# Substitutions at a nanobody interface with a Wbl-type protein

A site that places acidic side chains beside exposed hydrophobic strands poses a mixed chemical problem: a binder has to cover nonpolar surface while accommodating charges that are costly to remove from water. Here the site belongs to a 4Fe-4S Wbl-type domain-containing protein from Intrasporangiaceae, and the binder is a nanobody.

Target sequence: MGIGIDEFLEKRVRDDERLGREALAKMPTEDSRLLEASDGRVSATGWRILRDAALKREMIFSHDDYLELPADGRPPVVECVTCRELYPCQSLRIAVAVYADHPTYNPAWRPFEPDTRAD

Starting nanobody: EVQLVESGGGLVQPGGSLRLSCAASGRSLADSLMGWFRQAPGQEREFVALIGSGGRRKDYSDSAKGRFTISRDNAKNTVYLQMNSLKPEDTGVYFCAADDVSTGRLGYWGQGTQVTVSS

All structures and binding changes described here are computational predictions, not experimental observations. Each variant is made from, and compared with, the best design so far, called the incumbent. Numbering is sequential along each chain and follows no antibody scheme.

## 1. T to V at position 103

In the binder's CDR3, T103 grazes target V77 and L86. The substitution is predicted to be damaging, so the starting design remains the incumbent. Valine keeps only a faint contact with target L86, suggesting that it gives up a hydroxyl without burying much nonpolar surface in return.

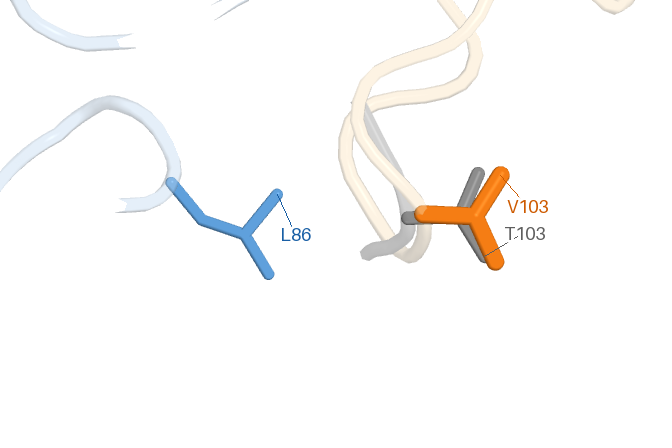
T to V at position 103 near target L86, with the old side chain gray, the new one orange and target residues blue. Dashes in these pictures mark polar contacts in a single prediction; only those that persist from model to model count as bonds in the text.

## 2. L to F at position 50

L50 in CDR2 rests against target L67. With phenylalanine, predicted affinity is higher, and this variant becomes the incumbent. The ring reaches both Y66 and L67 of the target. Broader coverage of this strand probably outweighs the contacts that binder S28 and A30 lose with target G2 and I3.

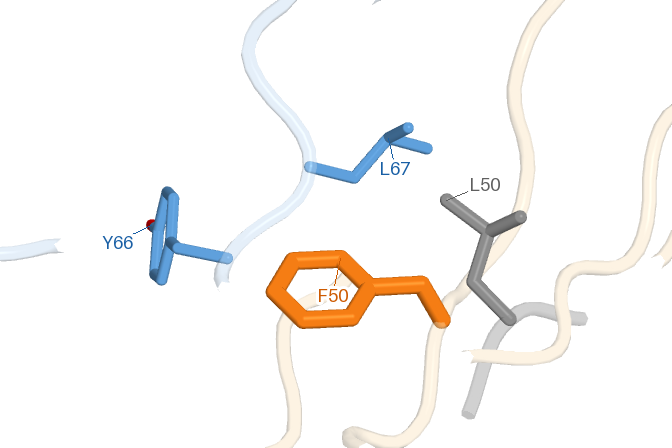
L to F at position 50, with target Y66 and L67.

## 3. R to E at position 105

R105 in CDR3 lies at the rim, brushing target P76 and V77. Reversing its charge is expected to enhance affinity, and E105 is carried forward. The glutamate only skims target P76, so its own contacts do not explain the gain. The effect may be indirect: binder A30 returns to target I3, and binder D31 gains hydrogen bonds to target W109 and the I5 backbone.

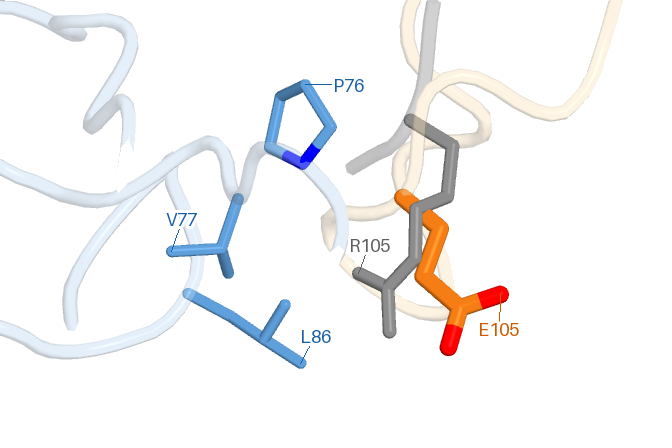
R to E at position 105, with target P76, V77 and L86.

## 4. D to F at position 99

D99 in CDR3 sits against target V78. Predicted binding is essentially unchanged, and the incumbent keeps aspartate. Phenylalanine spreads over target L67, P76 and V78, but binder A30 and D31 lose contacts near the target's N terminus. These changes may cancel.

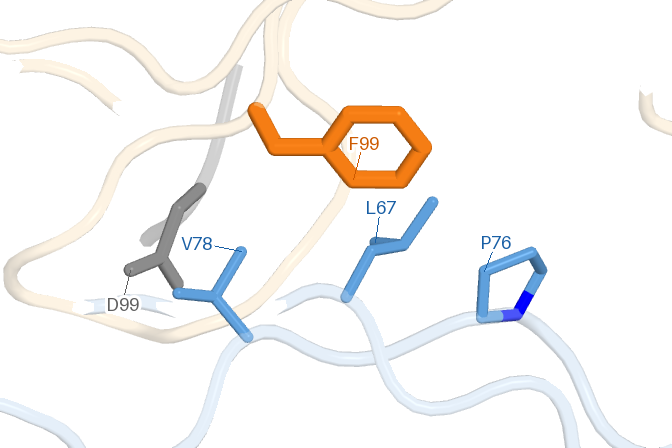
D to F at position 99, with target L67, P76 and V78.

## 5. A to S at position 30

A30 in CDR1 contacts target I3. Predicted affinity is lower with serine, so alanine stays. Serine leaves target I3 and only just reaches E7, while binder D31 loses its hydrogen bonds to target I5 and W109. A small nonpolar contact here may help hold the loop in place.

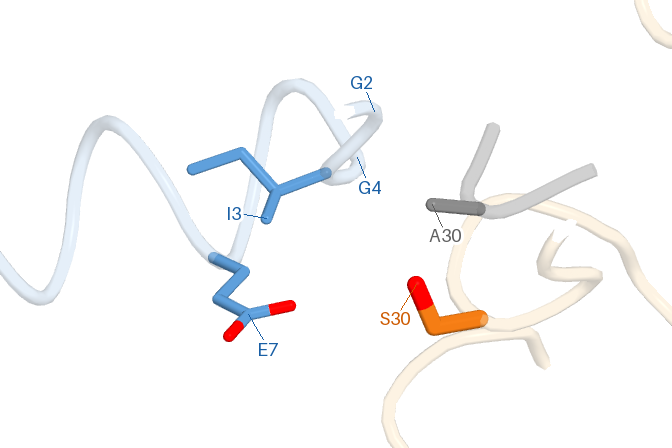
A to S at position 30, with target G2, I3, G4 and E7.

## 6. R to P at position 57

Binder R57, in CDR2, forms a salt bridge with target D64 and a hydrogen bond to the backbone of target F61. Proline is predicted to be severely damaging and is not kept. It makes no stable target contact, and the nanobody binds in a different orientation. Losing arginine's polar interactions is a likely cause, perhaps compounded by proline's constrained backbone.

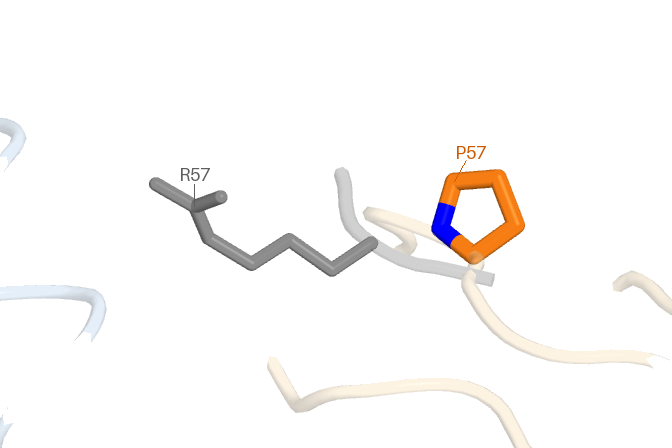
R to P at position 57, with the old binder overlaid on the new pose and no target residue near enough to draw.

## 7. L to A at position 33

L33 in CDR1 nestles among target D65, Y66, L67 and V78. Predicted binding is greatly reduced, and the incumbent stands. Alanine reaches only target V78. The methyl group probably leaves this central space underfilled, and new contacts elsewhere do not compensate.

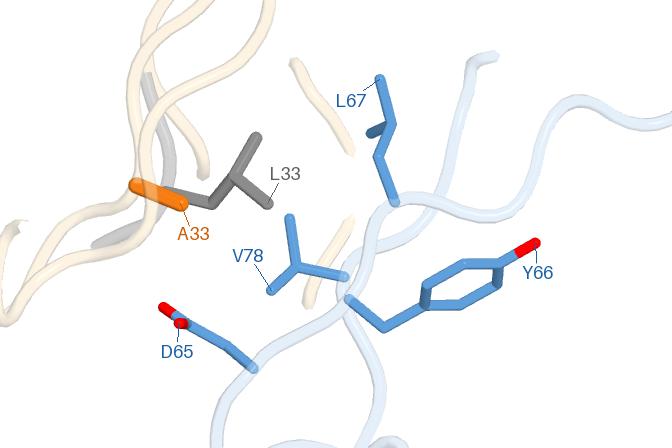
L to A at position 33, with target D65, Y66, L67 and V78.

## 8. D to I at position 59

D59 in CDR2 has only marginal contact with target Y66. Isoleucine is expected to reduce affinity sharply, so aspartate is retained. The new side chain meets target L67, but binder L33 loses target D65 and Y66, and framework F37 loses target P76. The added hydrophobic contact appears to come at the expense of established packing.

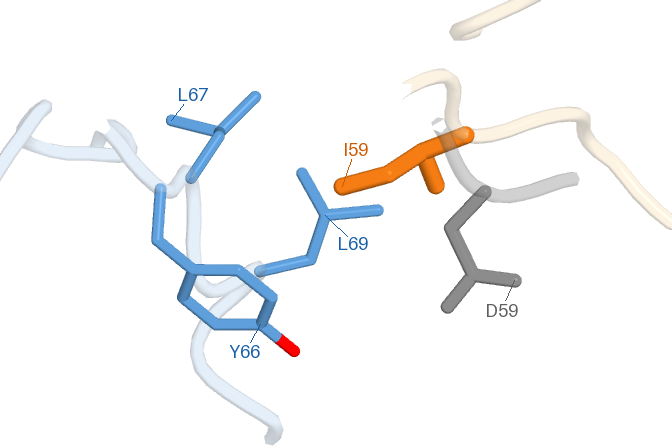
D to I at position 59, with target Y66, L67 and L69.

## 9. L to F at position 33

This variant puts a ring where binder L33 meets target D65, Y66, L67 and V78. Predicted affinity is much lower, and leucine stays. Phenylalanine touches the same residues, but binder F37, F47 and F50 lose contact with target P76, L67 and Y66, respectively. Together with the alanine result, this suggests a space closely matched to leucine.

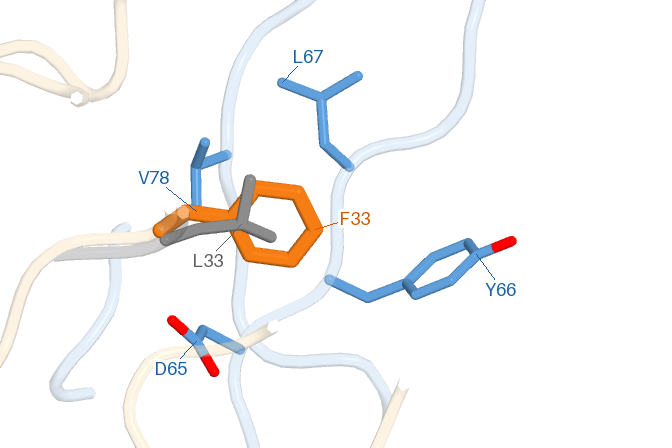
L to F at position 33, with target D65, Y66, L67 and V78.

## 10. L to F at position 106

L106 in CDR3 lies against target L67 and P76. Predicted binding is reduced, and the variant is set aside. Phenylalanine keeps both partners, while binder F37 loses target P76. A rigid ring may fit this shared surface less well than leucine does.

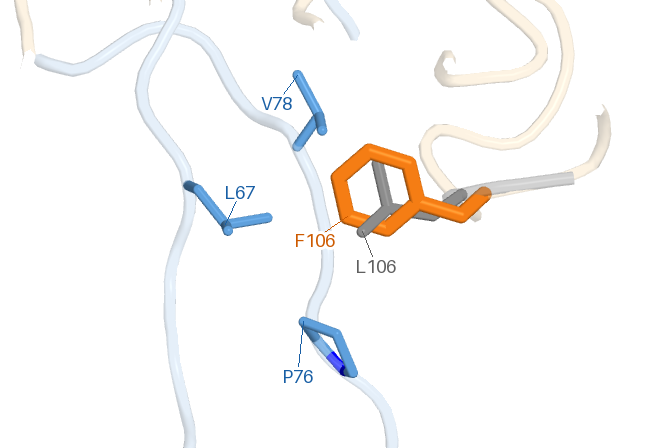
L to F at position 106, with target L67, P76 and V78.

## 11. R to L at position 56

R56 in CDR2 forms salt bridges with target D6 and D64. The substitution is predicted to be highly damaging, leaving the incumbent in place. Leucine merely brushes target I60 and D64. An uncharged side chain cannot pair with the carboxylates, which probably accounts for the loss.

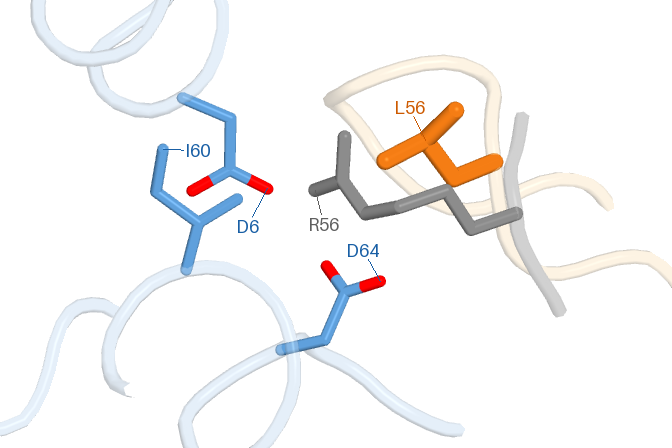
R to L at position 56, with target D6, I60 and D64.

## 12. L to Y at position 33

Tyrosine replaces the CDR1 leucine that contacts target D65, Y66, L67 and V78. Predicted affinity is far lower, and L33 is retained. The variant cannot be placed reliably on the target, so its contacts are unknown. Excess bulk is a plausible cause, as with phenylalanine.

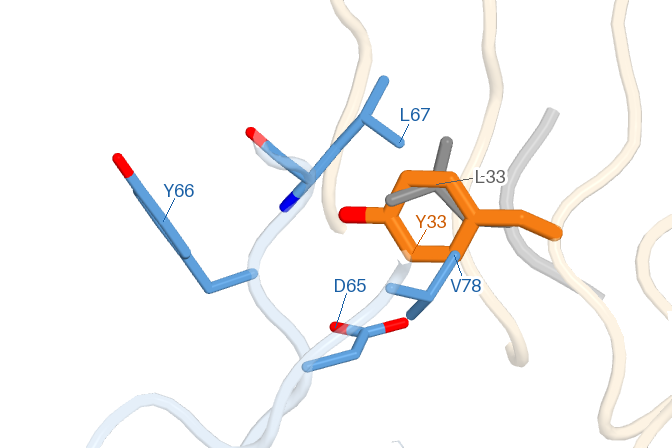
L to Y at position 33, with target D65, Y66, L67 and V78.

## 13. V to L at position 101

V101 in CDR3 lightly touches target L86, Y87 and P88. Leucine is predicted to be advantageous and joins F50 and E105 in the incumbent. It only grazes target Y87, so direct packing offers little explanation. A subtle repositioning may be responsible, since binder L33 gains a backbone hydrogen bond to target D65 and binder L106 shifts from target P76 to V78.

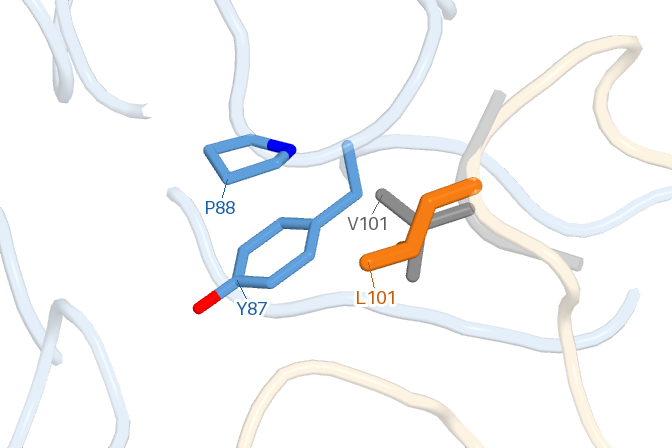
V to L at position 101, with target Y87 and P88.

## 14. G to Y at position 54

G54 in CDR2 is just within reach of target D6. Tyrosine is expected to reduce affinity substantially and is not adopted. Its ring presses against target D6, while CDR1 loses its contact with target I3 and its hydrogen bonds to the G2 and I5 backbones. The added bulk seems to displace this region, bringing binder D31 near the like charge of target E7.

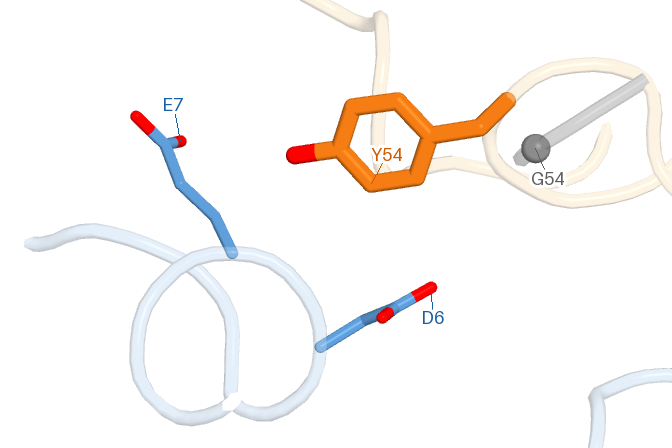
G to Y at position 54, with target D6 and E7 and the old binder overlaid on the new pose.

## 15. R to I at position 57

Binder R57 pairs with target D64 and donates a hydrogen bond to the target's F61 backbone. With isoleucine, predicted binding is strongly reduced, so arginine remains. The nanobody adopts another pose, in which I57 contacts the target's own R57, E58 and F61. Both isoleucine and proline remove the charge and change the pose, suggesting that the binder's arginine helps set its orientation.

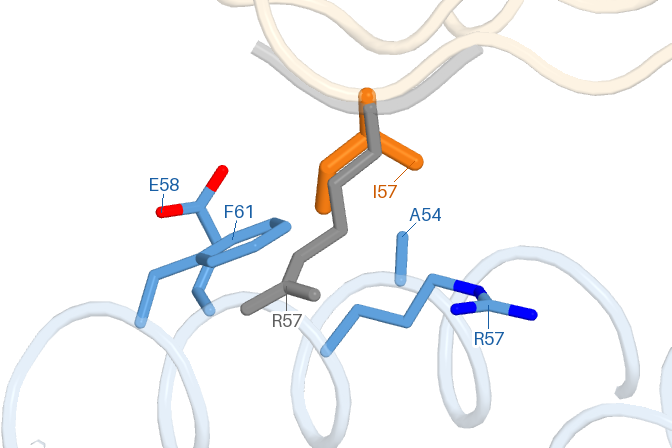
R to I at position 57, with target A54, R57, E58 and F61 and the old binder overlaid on the new pose.

## 16. L to Y at position 106

In the incumbent, L106 of CDR3 contacts target L67 and V78. Predicted affinity is much lower with tyrosine, and leucine is kept. No dependable binding arrangement emerges from which to read contacts. Given the phenylalanine result, a ring may fit poorly here, with the hydroxyl adding a penalty against nonpolar surface.

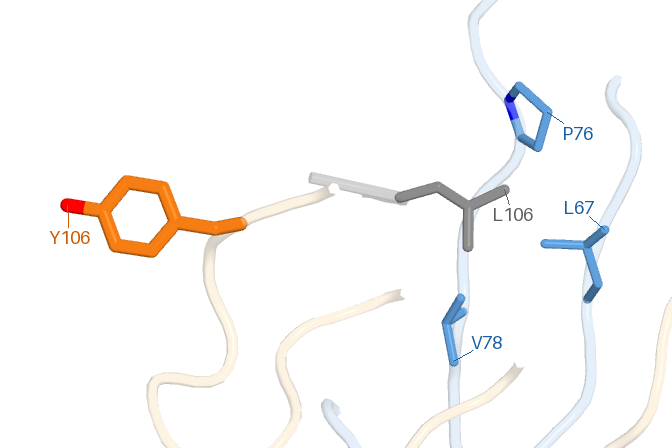
L to Y at position 106, with target L67, P76 and V78 and the variant overlaid on the earlier design's pose.

## The resulting design and what the target favors

The best design overall carries L to F at position 50, R to E at position 105 and V to L at position 101. Its predicted affinity is much higher than that of the starting nanobody, and its interface is modelled with confidence.

Final nanobody: EVQLVESGGGLVQPGGSLRLSCAASGRSLADSLMGWFRQAPGQEREFVAFIGSGGRRKDYSDSAKGRFTISRDNAKNTVYLQMNSLKPEDTGVYFCAADDLSTGELGYWGQGTQVTVSS

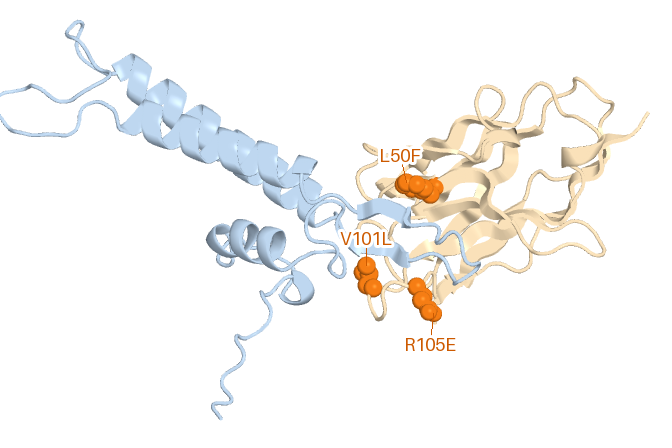
The final complex, with the target pale blue, the binder pale orange and side chains that differ from the start as orange spheres.

The predictions favor closely fitted hydrophobic side chains over target Y66, L67 and V78: leucine at binder positions 33 and 106 and phenylalanine at 50, flanked by framework F37 and F47. Beside this patch they favor arginine at binder positions 56 and 57, facing the acidic surface formed by target D6 and D64. Hydrogen bonds from binder D31, S53 and G104 to target W109, D65 and V78, respectively, support the modelled interface.

At the binder's rim, the predictions prefer small residues, alanine at 30 and glycine at 54, along with leucine at 101 and glutamate at 105, whose benefits may be indirect. They disfavor shrinking the binder's L33, placing rings at 33, 54 or 106, and replacing either arginine with a nonpolar residue. Added hydrophobicity brings no predicted gain at binder positions 59, 99 or 103, so a new contact is best judged together with the neighboring contacts it disturbs.